# Designing a nanobody against the kexin P domain

The target is the P/Homo B domain of kexin, a protein-processing protease from Candida albicans. The site lies mostly on beta strands, where aromatic and charged side chains sit close together.

Target sequence: VKPQAWYYSDIIEVNQTITTTPEQKAPSKRDSPQKIIHSSVNVSEKDLKIMNVERVEHITVKVNIDSTYRGRVGMRIISPTGVISDLATFRVNDASTRGFQNWTFMSVAHWGETGIGEWKVEVFVDDSKGDQVEINFKDWQFRIFGESID

Starting nanobody: QVQLVETGGGLVQPGGSLRLSCTASGFTFDSDESNWVRQAPGKGLEWLSSINWEGNNILYADSVKGRFTISRDNAKNTLYLQMNSLQPDDTAVYFCAKETEPRRGKGEYYWGQGTQVTVSS

Structure prediction before any mutation:
Amino acid sequence: VKPQAWYYSDIIEVNQTITTTPEQKAPSKRDSPQKIIHSSVNVSEKDLKIMNVERVEHITVKVNIDSTYRGRVGMRIISPTGVISDLATFRVNDASTRGFQNWTFMSVAHWGETGIGEWKVEVFVDDSKGDQVEINFKDWQFRIFGESID
Amino acid sequence: QVQLVETGGGLVQPGGSLRLSCTASGFTFDSDESNWVRQAPGKGLEWLSSINWEGNNILYADSVKGRFTISRDNAKNTLYLQMNSLQPDDTAVYFCAKETEPRRGKGEYYWGQGTQVTVSS
């Protein structure tokens, strides 16, 4: 008997960029709201039943993001009930220019939810340093690992 | 046809160690994410760990973090799980699962037959 593990979405193409502007801060706070790339996937009850998932235990988000400074990339996911997971936080010592290539983030913050509804990701950049950073959110794939209906 | 074969299971005393291997044969996709998953008797699936092809994105479930170490040898098409400080609650069938690149935006997973690990005094 092979285990039945997971719901997974199609790959969701985004292809959006953020470029920070090298400016002094304080006054620009009012004029320049933080740019956030939004994307979402809708998970239906039928999808979860087909994949034999009754309840969420953990989720993963696999991404392709190009970045000129990887530690300046932030990412979060918001569940259908509004619970937020920080998937990537700012890491000042991660100066890699290679981005996240087929990179998986995981969260257990949604344990026990049904998983049904709209899951939203937000990708953003740390612009607090006054230098120029560019990110390109190319695509992502959402997965739910959960308690089996059987 | 792709086959995944797990080896290295067995009976071990509490506190002991085992190293599981998963060798892929047939056609494989080098950009895949590889996973270890277990199923204890009468329980659902529990994901344990994953590693990307480059080996620089490694994740662990909290239940095994610090005790288990995932690694891979891409030249041998082999995935490893080093399990230390084993306890009776670690008794389960352990599977490797390997994601392939999706043909139409969805990844497929290949699963091994599993290897039994029993931790008992």

Residues are numbered sequentially along each chain, not by an antibody scheme. Every substitution is in the binder, whose binding loops are CDR1, CDR2 and CDR3. All structures and binding outcomes here are computed, not measured. The starting nanobody, which has no reliable placement on the target, begins as the current lead.

## Mutant 1: glutamate 33 to phenylalanine, isoleucine 58 to proline, arginine 104 to glycine, tyrosine 109 to leucine

Problem: Do these substitutions give the target a stronger predicted partner than the current lead?

Solution: No, an equally poor one. Despite changes in all three loops, the binder's placement remains too uncertain to interpret.

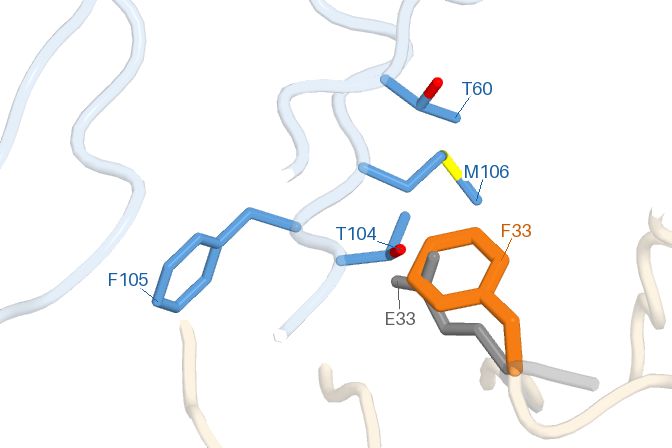
Glutamate 33 to phenylalanine near target Thr104 and Met106, with the old binder overlaid on the new pose, the old side chain gray, the new orange and target residues blue. Throughout, dashed lines are the polar contacts of just the one model drawn; the description keeps to bonds found in a majority of the models.

## Mutant 2: glutamate 33 to tyrosine, asparagine 56 to aspartate, lysine 106 to proline, glutamate 108 to arginine

Problem: What happens to predicted affinity with these substitutions?

Solution: It stays just as low. Redistributing charge across the loops yields no dependable interface.

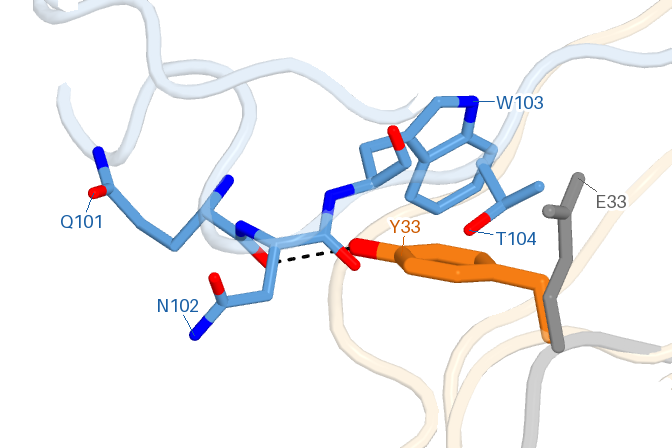
Glutamate 33 to tyrosine, overlaid near target Asn102 and Trp103.

## Mutant 3: glutamate 33 to aspartate, asparagine 57 to serine, proline 102 to tyrosine, tyrosine 109 to glutamine

Problem: Is this mutant expected to bind more weakly or more strongly?

Solution: Probably neither. Shorter side chains in CDR1 and CDR2 and a relocated tyrosine in CDR3 leave the placement unresolved.

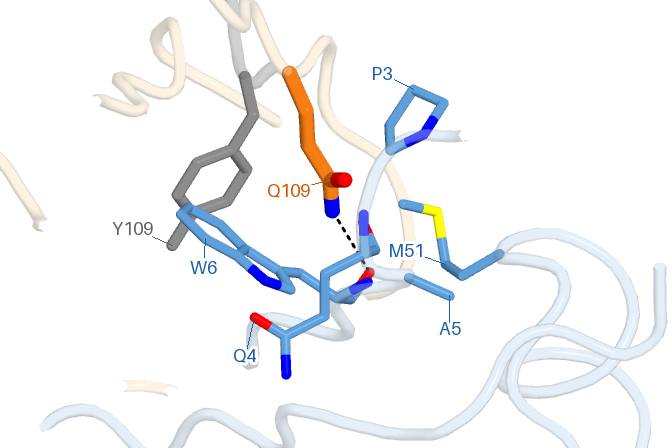
Tyrosine 109 to glutamine, overlaid near target Gln4 and Trp6.

## Mutant 4: glutamate 33 to tryptophan, asparagine 56 to phenylalanine, lysine 106 to methionine, tyrosine 109 to glutamate

Problem: Does predicted binding come through these substitutions unchanged?

Solution: Yes, it is as poor as before. Adding a hydrophobic side chain to each loop does not settle the binder, and the starting design remains the current lead.

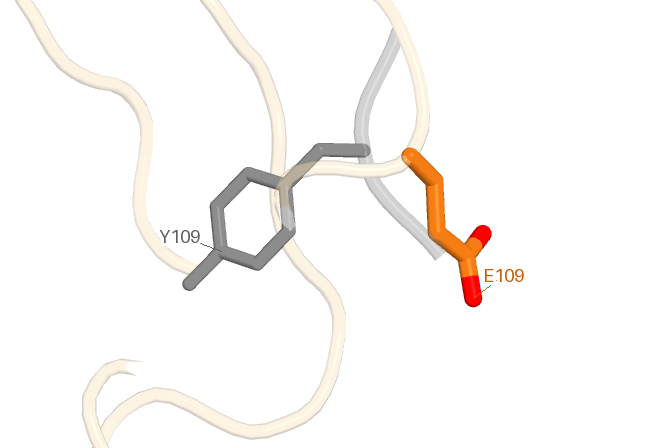
Tyrosine 109 to glutamate, overlaid with no target residue close enough to draw.

## Mutant 5: tryptophan 53 to asparagine, asparagine 56 to aspartate

Problem: Does the binder attach better after these CDR2 substitutions?

Solution: Yes, it is predicted to attach better, and an interface emerges. Binder Asp56 rests against target Trp103, while binder Asn53 makes no consistent contact. Removing the bulky tryptophan may let the loop approach, or the new acid may suit the site, but their effects cannot be separated. This mutant becomes the current lead.

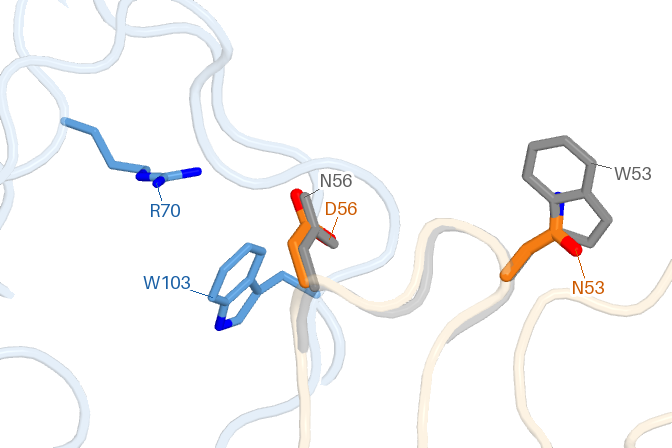
Asparagine 56 to aspartate and tryptophan 53 to asparagine, with target Arg70 and Trp103.

## Mutant 6: glutamate 33 to phenylalanine, aspartate 56 to asparagine, proline 102 to valine, tyrosine 109 to leucine

Problem: How do these substitutions rate for predicted binding?

Solution: Very harmful, most likely. In the current lead, Glu33 of CDR1 forms a salt bridge with target Arg143. Tyr109 of CDR3 hydrogen-bonds to that arginine and lies against target Trp6 and Tyr8. The mutant cannot be placed reliably, plausibly because it gives up both acids and the tyrosine ring.

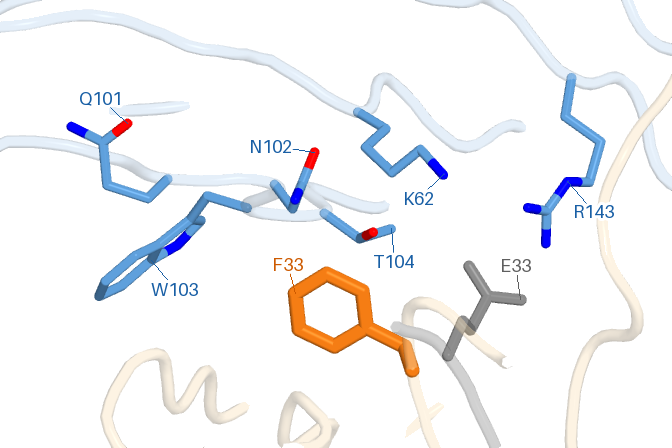
Glutamate 33 to phenylalanine, with target Lys62, Trp103 and Arg143.

## Mutant 7: aspartate 32 to tyrosine, asparagine 53 to tryptophan, threonine 100 to valine, arginine 104 to proline

Problem: Does the target gain a stronger predicted partner here?

Solution: No, a weaker one, with no trustworthy placement. Binder Asp32 only grazes target Asn102 in the current lead, and the other replaced residues lack consistent partners, so contacts do not explain the loss. Restored bulk at position 53 is one possible cause.

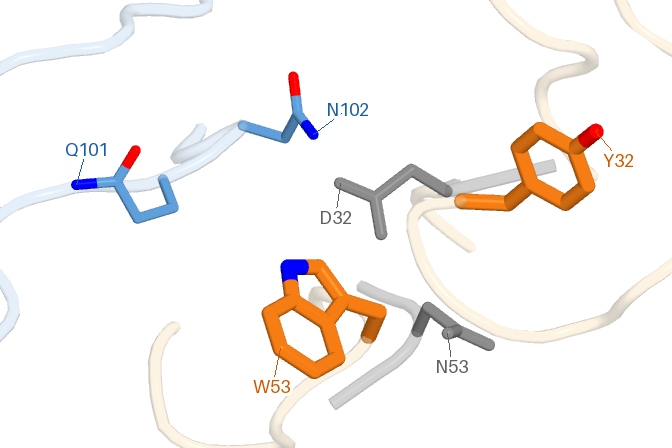
Aspartate 32 to tyrosine and asparagine 53 to tryptophan, with target Gln101 and Asn102.

## Mutant 8: glutamate 33 to phenylalanine, aspartate 56 to asparagine, asparagine 57 to glutamine, lysine 106 to arginine

Problem: How does affinity respond to these substitutions?

Solution: Predicted affinity falls sharply, and the interface becomes uncertain. Binder Asn57 in CDR2 ordinarily fits against target Trp103 and Thr104, hydrogen-bonding to the latter's backbone. Glutamine may be too long for that geometry, although losing the binder's acids at 33 and 56 could equally be responsible.

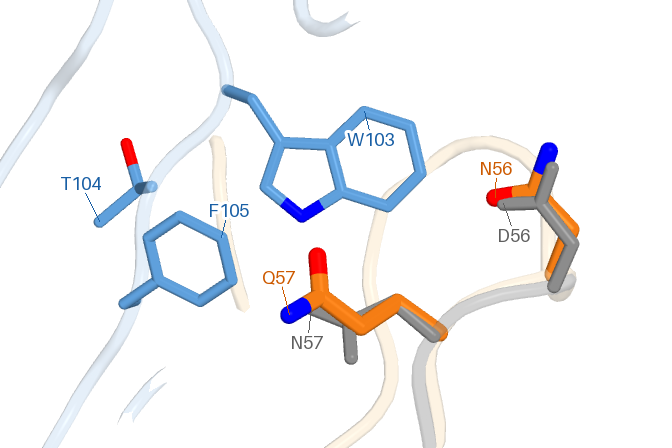
Asparagine 57 to glutamine and aspartate 56 to asparagine, overlaid near target Trp103 and Thr104.

## Mutant 9: arginine 103 to phenylalanine, tyrosine 109 to alanine

Problem: Would this CDR3 mutant's predicted binding be weaker or stronger?

Solution: Weaker, most likely, and its placement is unclear. In the current lead, Arg103 only brushes target Ile11, whereas Tyr109 sits against target Trp6 and Tyr8. Alanine cannot cover those rings, which makes it the likelier cause.

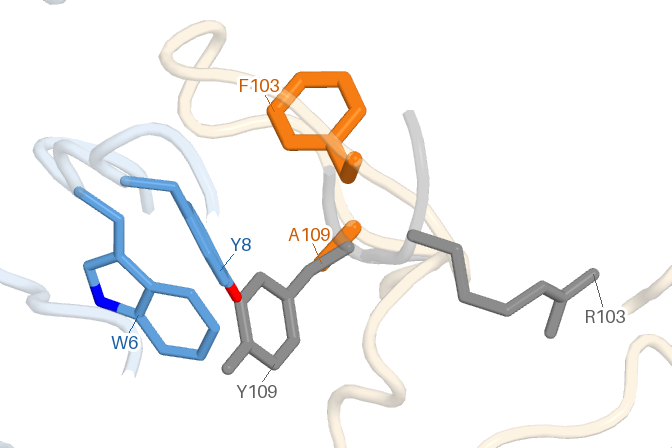
Arginine 103 to phenylalanine and tyrosine 109 to alanine, overlaid near target Trp6 and Tyr8.

## Mutant 10: glutamate 54 to aspartate, aspartate 56 to glutamine, asparagine 57 to tryptophan, tyrosine 109 to glutamate

Problem: Does predicted binding survive these substitutions intact?

Solution: No, it weakens greatly, leaving no credible interface. The current lead's Glu54 in CDR2 forms a salt bridge with target Arg98, which a shorter acid may not reach. Tryptophan could also crowd target Trp103 and Thr104, and a charge at binder position 109 seems ill suited to aromatic neighbors.

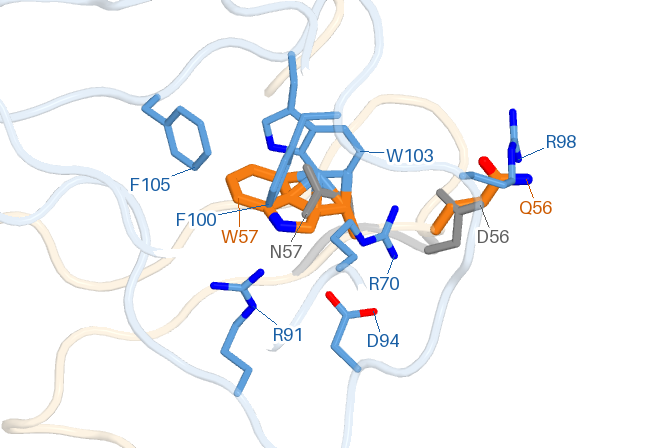
Asparagine 57 to tryptophan and aspartate 56 to glutamine, overlaid near target Arg70, Arg98 and Trp103.

## Mutant 11: arginine 103 to leucine, tyrosine 109 to leucine

Problem: Does the binder attach better with these leucines?

Solution: No, it is predicted to attach less well, with no definite placement. Leucine keeps position 109 hydrophobic but offers target Trp6 and Tyr8 no flat ring. This suggests that aromatic shape matters, though the loss of binder Arg103 again clouds the comparison.

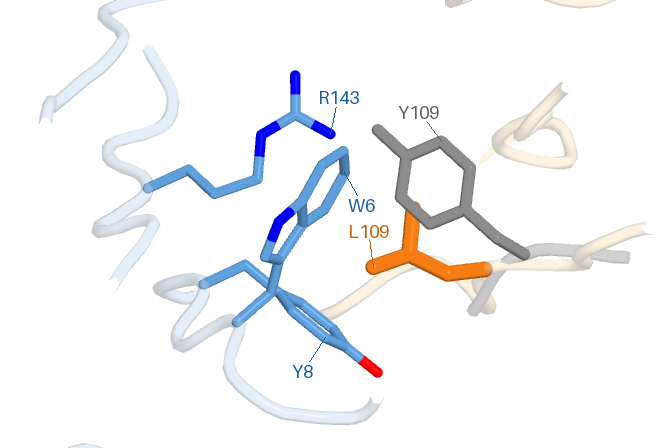
Tyrosine 109 to leucine, with target Trp6, Tyr8 and Arg143.

## Mutant 12: aspartate 56 to valine, lysine 106 to valine

Problem: How do these valines rate for modelled binding?

Solution: Very harmful, most likely, and the binder's position becomes doubtful. In the current lead, Asp56 meets target Trp103, while Lys106 in CDR3 skims target Tyr8, Ser9 and Asp10. A branched, uncharged residue may fit poorly at 56, but neither substitution is tested alone.

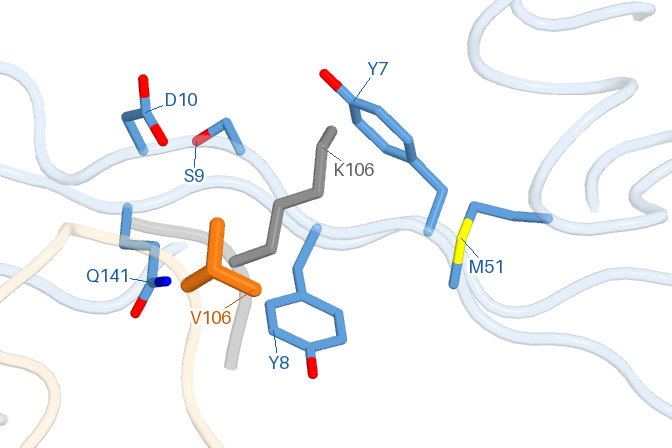
Lysine 106 to valine, with target Tyr8, Ser9, Asp10 and Met51.

## Mutant 13: aspartate 30 to serine, serine 31 to aspartate, aspartate 32 to tyrosine, glycine 107 to proline

Problem: Is this a stronger predicted partner than the current lead?

Solution: Yes, a stronger one. Where binder Gly107 only grazes target Tyr8 and Gln141, proline nestles against target Trp6 and Tyr8. Its ring adds nonpolar surface and may stiffen CDR3. In CDR1, a faint contact with target Asn102 passes from position 32 to 31.

The binder also shifts. Its Glu33 gains a salt bridge with target Lys62, and its Asn52 gains a hydrogen bond to the backbone of target Gln101. Its framework Leu45 moves from target Pro3 to Trp6, while its Tyr109 loses the hydrogen bond to target Arg143. No single substitution can take the credit, and all four carry forward in the current lead.

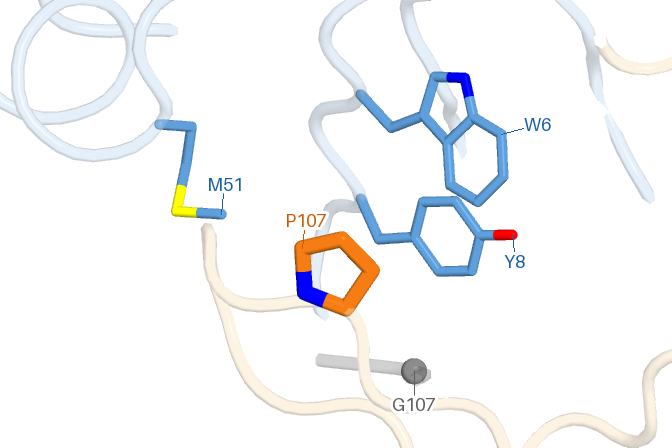
Glycine 107 to proline, with target Trp6, Tyr8 and Met51.

## Mutant 14: arginine 104 to histidine, glycine 105 to tryptophan, lysine 106 to valine, proline 107 to phenylalanine

Problem: What happens to affinity when this CDR3 stretch is replaced?

Solution: Predicted affinity falls. In the current lead, Arg104 forms salt bridges with target Asp10 and Asp47, Gly105 hydrogen-bonds backbone to backbone with target Tyr8, and Lys106 leans on target Met51. Their replacements merely brush target Asp10, while Phe107 meets target Tyr8 and Gln141 but leaves Trp6.

Binder Asp56 also loses its salt bridge with target Arg70. New hydrogen bonds to target Gln4, Asn102 and Thr104 apparently do not compensate.

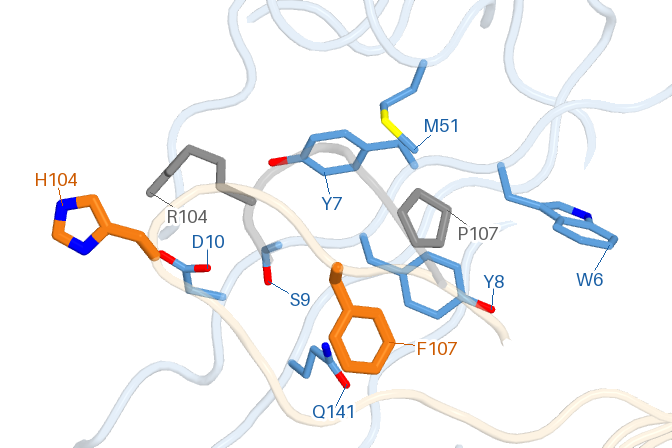
Proline 107 to phenylalanine and arginine 104 to histidine, with target Trp6, Tyr8, Asp10 and Gln141.

## Mutant 15: glutamate 33 to glutamine, aspartate 56 to tryptophan, proline 102 to isoleucine, glycine 105 to methionine

Problem: Would predicted binding be weaker or stronger than the current lead's?

Solution: Much weaker, most likely, with no convincing placement. In the current lead, Glu33 pairs with target Lys62 and Arg143, and Asp56 with target Arg70 and Arg98. Neutral replacements cannot form those salt bridges. The CDR3 substitutions may also disturb packing against target Ile11 and the backbone bond to target Tyr8.

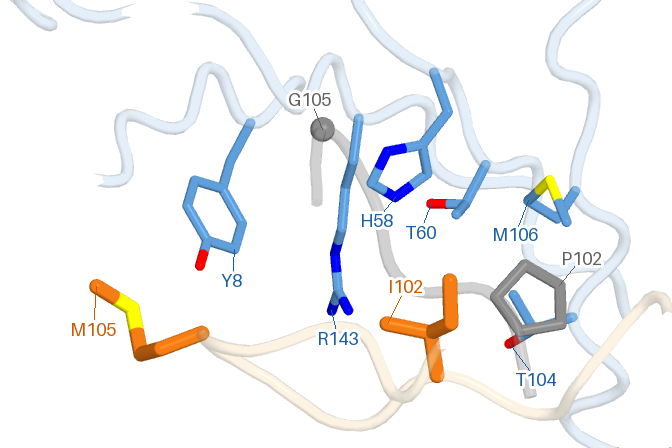
Proline 102 to isoleucine and glycine 105 to methionine, overlaid near target Tyr8, Met106 and Arg143.

## Mutant 16: glutamate 33 to tyrosine, isoleucine 58 to lysine, lysine 106 to proline, proline 107 to glycine

Problem: Does modelled binding stay intact through these substitutions?

Solution: No, it weakens severely, and the binder has no settled position. Its Ile58 in CDR2 has no regular contact to lose. Likelier causes are removing the acid that faces target Lys62 and Arg143, and reshaping CDR3 where it meets target Met51, Trp6 and Tyr8.

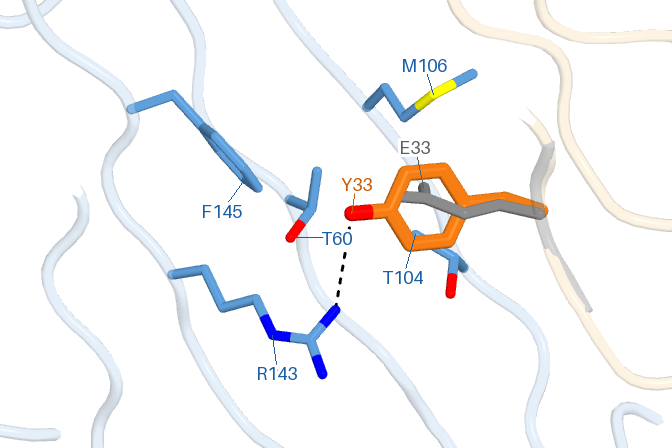
Glutamate 33 to tyrosine, overlaid near target Thr104, Met106 and Arg143.

## Mutant 17: threonine 100 to isoleucine, lysine 106 to arginine, glutamate 108 to tyrosine, tyrosine 109 to phenylalanine

Problem: Does the binder attach better after these CDR3 substitutions?

Solution: Yes, it is predicted to attach better, and it becomes the current lead. Binder Phe109 still lies against target Trp6 and Tyr8 but lacks tyrosine's hydrogen bond to Tyr8, suggesting that the hydroxyl is dispensable. Binder Arg106 keeps the contact with target Met51, and positions 100 and 108 have no consistent partner before or after. These contacts do not explain the gain.

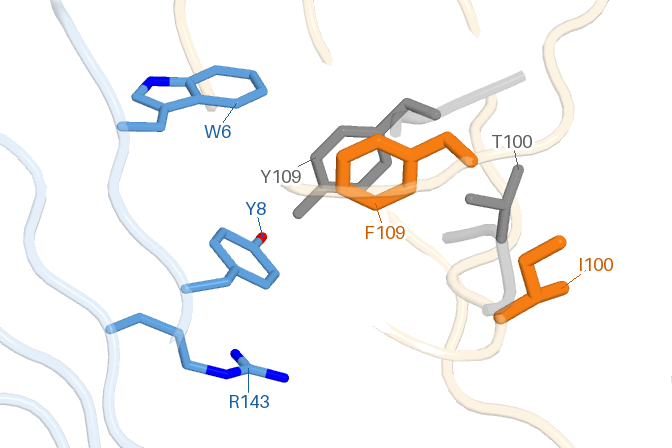
Tyrosine 109 to phenylalanine and threonine 100 to isoleucine, with target Trp6, Tyr8 and Arg143.

## What this target wants from a binder

The best design overall is mutant 17, which also carries the substitutions of mutants 5 and 13. Its predicted binding is far better than the starting nanobody's, although confidence in its interface is only moderate.

Final sequence: QVQLVETGGGLVQPGGSLRLSCTASGFTFSDYESNWVRQAPGKGLEWLSSINNEGDNILYADSVKGRFTISRDNAKNTLYLQMNSLQPDDTAVYFCAKEIEPRRGRPYFYWGQGTQVTVSS

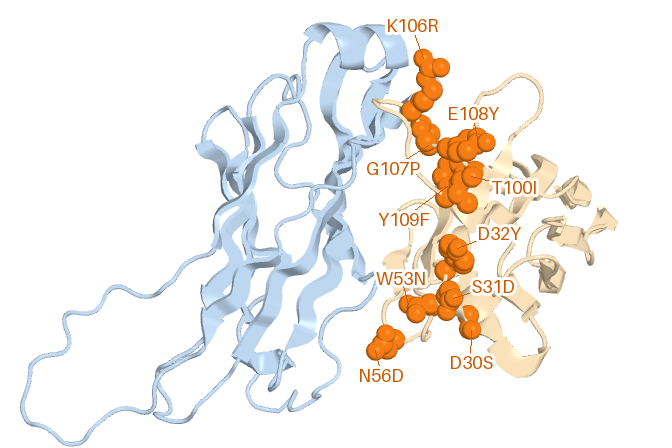
The whole final complex, with the target pale blue, the binder pale orange and side chains that differ from the start as orange spheres.

The predictions favor acids facing the target's basic residues: binder Glu33 and Glu99 opposite target Lys62 and Arg143, binder Glu54 opposite target Arg98, and binder Asp56 opposite target Arg70 and Arg98. Nearby, the binder's compact amides, Asn52 and Asn57, hydrogen-bond to the target's backbone.

They also favor rings against target Trp6 and Tyr8, supplied by a proline at binder position 107 and an aromatic residue at 109. The binder's hydrophobic framework residues Val37, Leu45 and Trp47 help cover that tryptophan. Along CDR3, the favored design has a positive charge at 104 for target Asp47, glycine at 105 for backbone pairing, and a long side chain at 106 against target Met51.

The predictions argue against neutralizing binder positions 33 or 56, enlarging 53, 57 or 105, and removing the proline at 107 or the aromatic ring at 109. Because every mutant combines substitutions, each of these preferences remains an inference.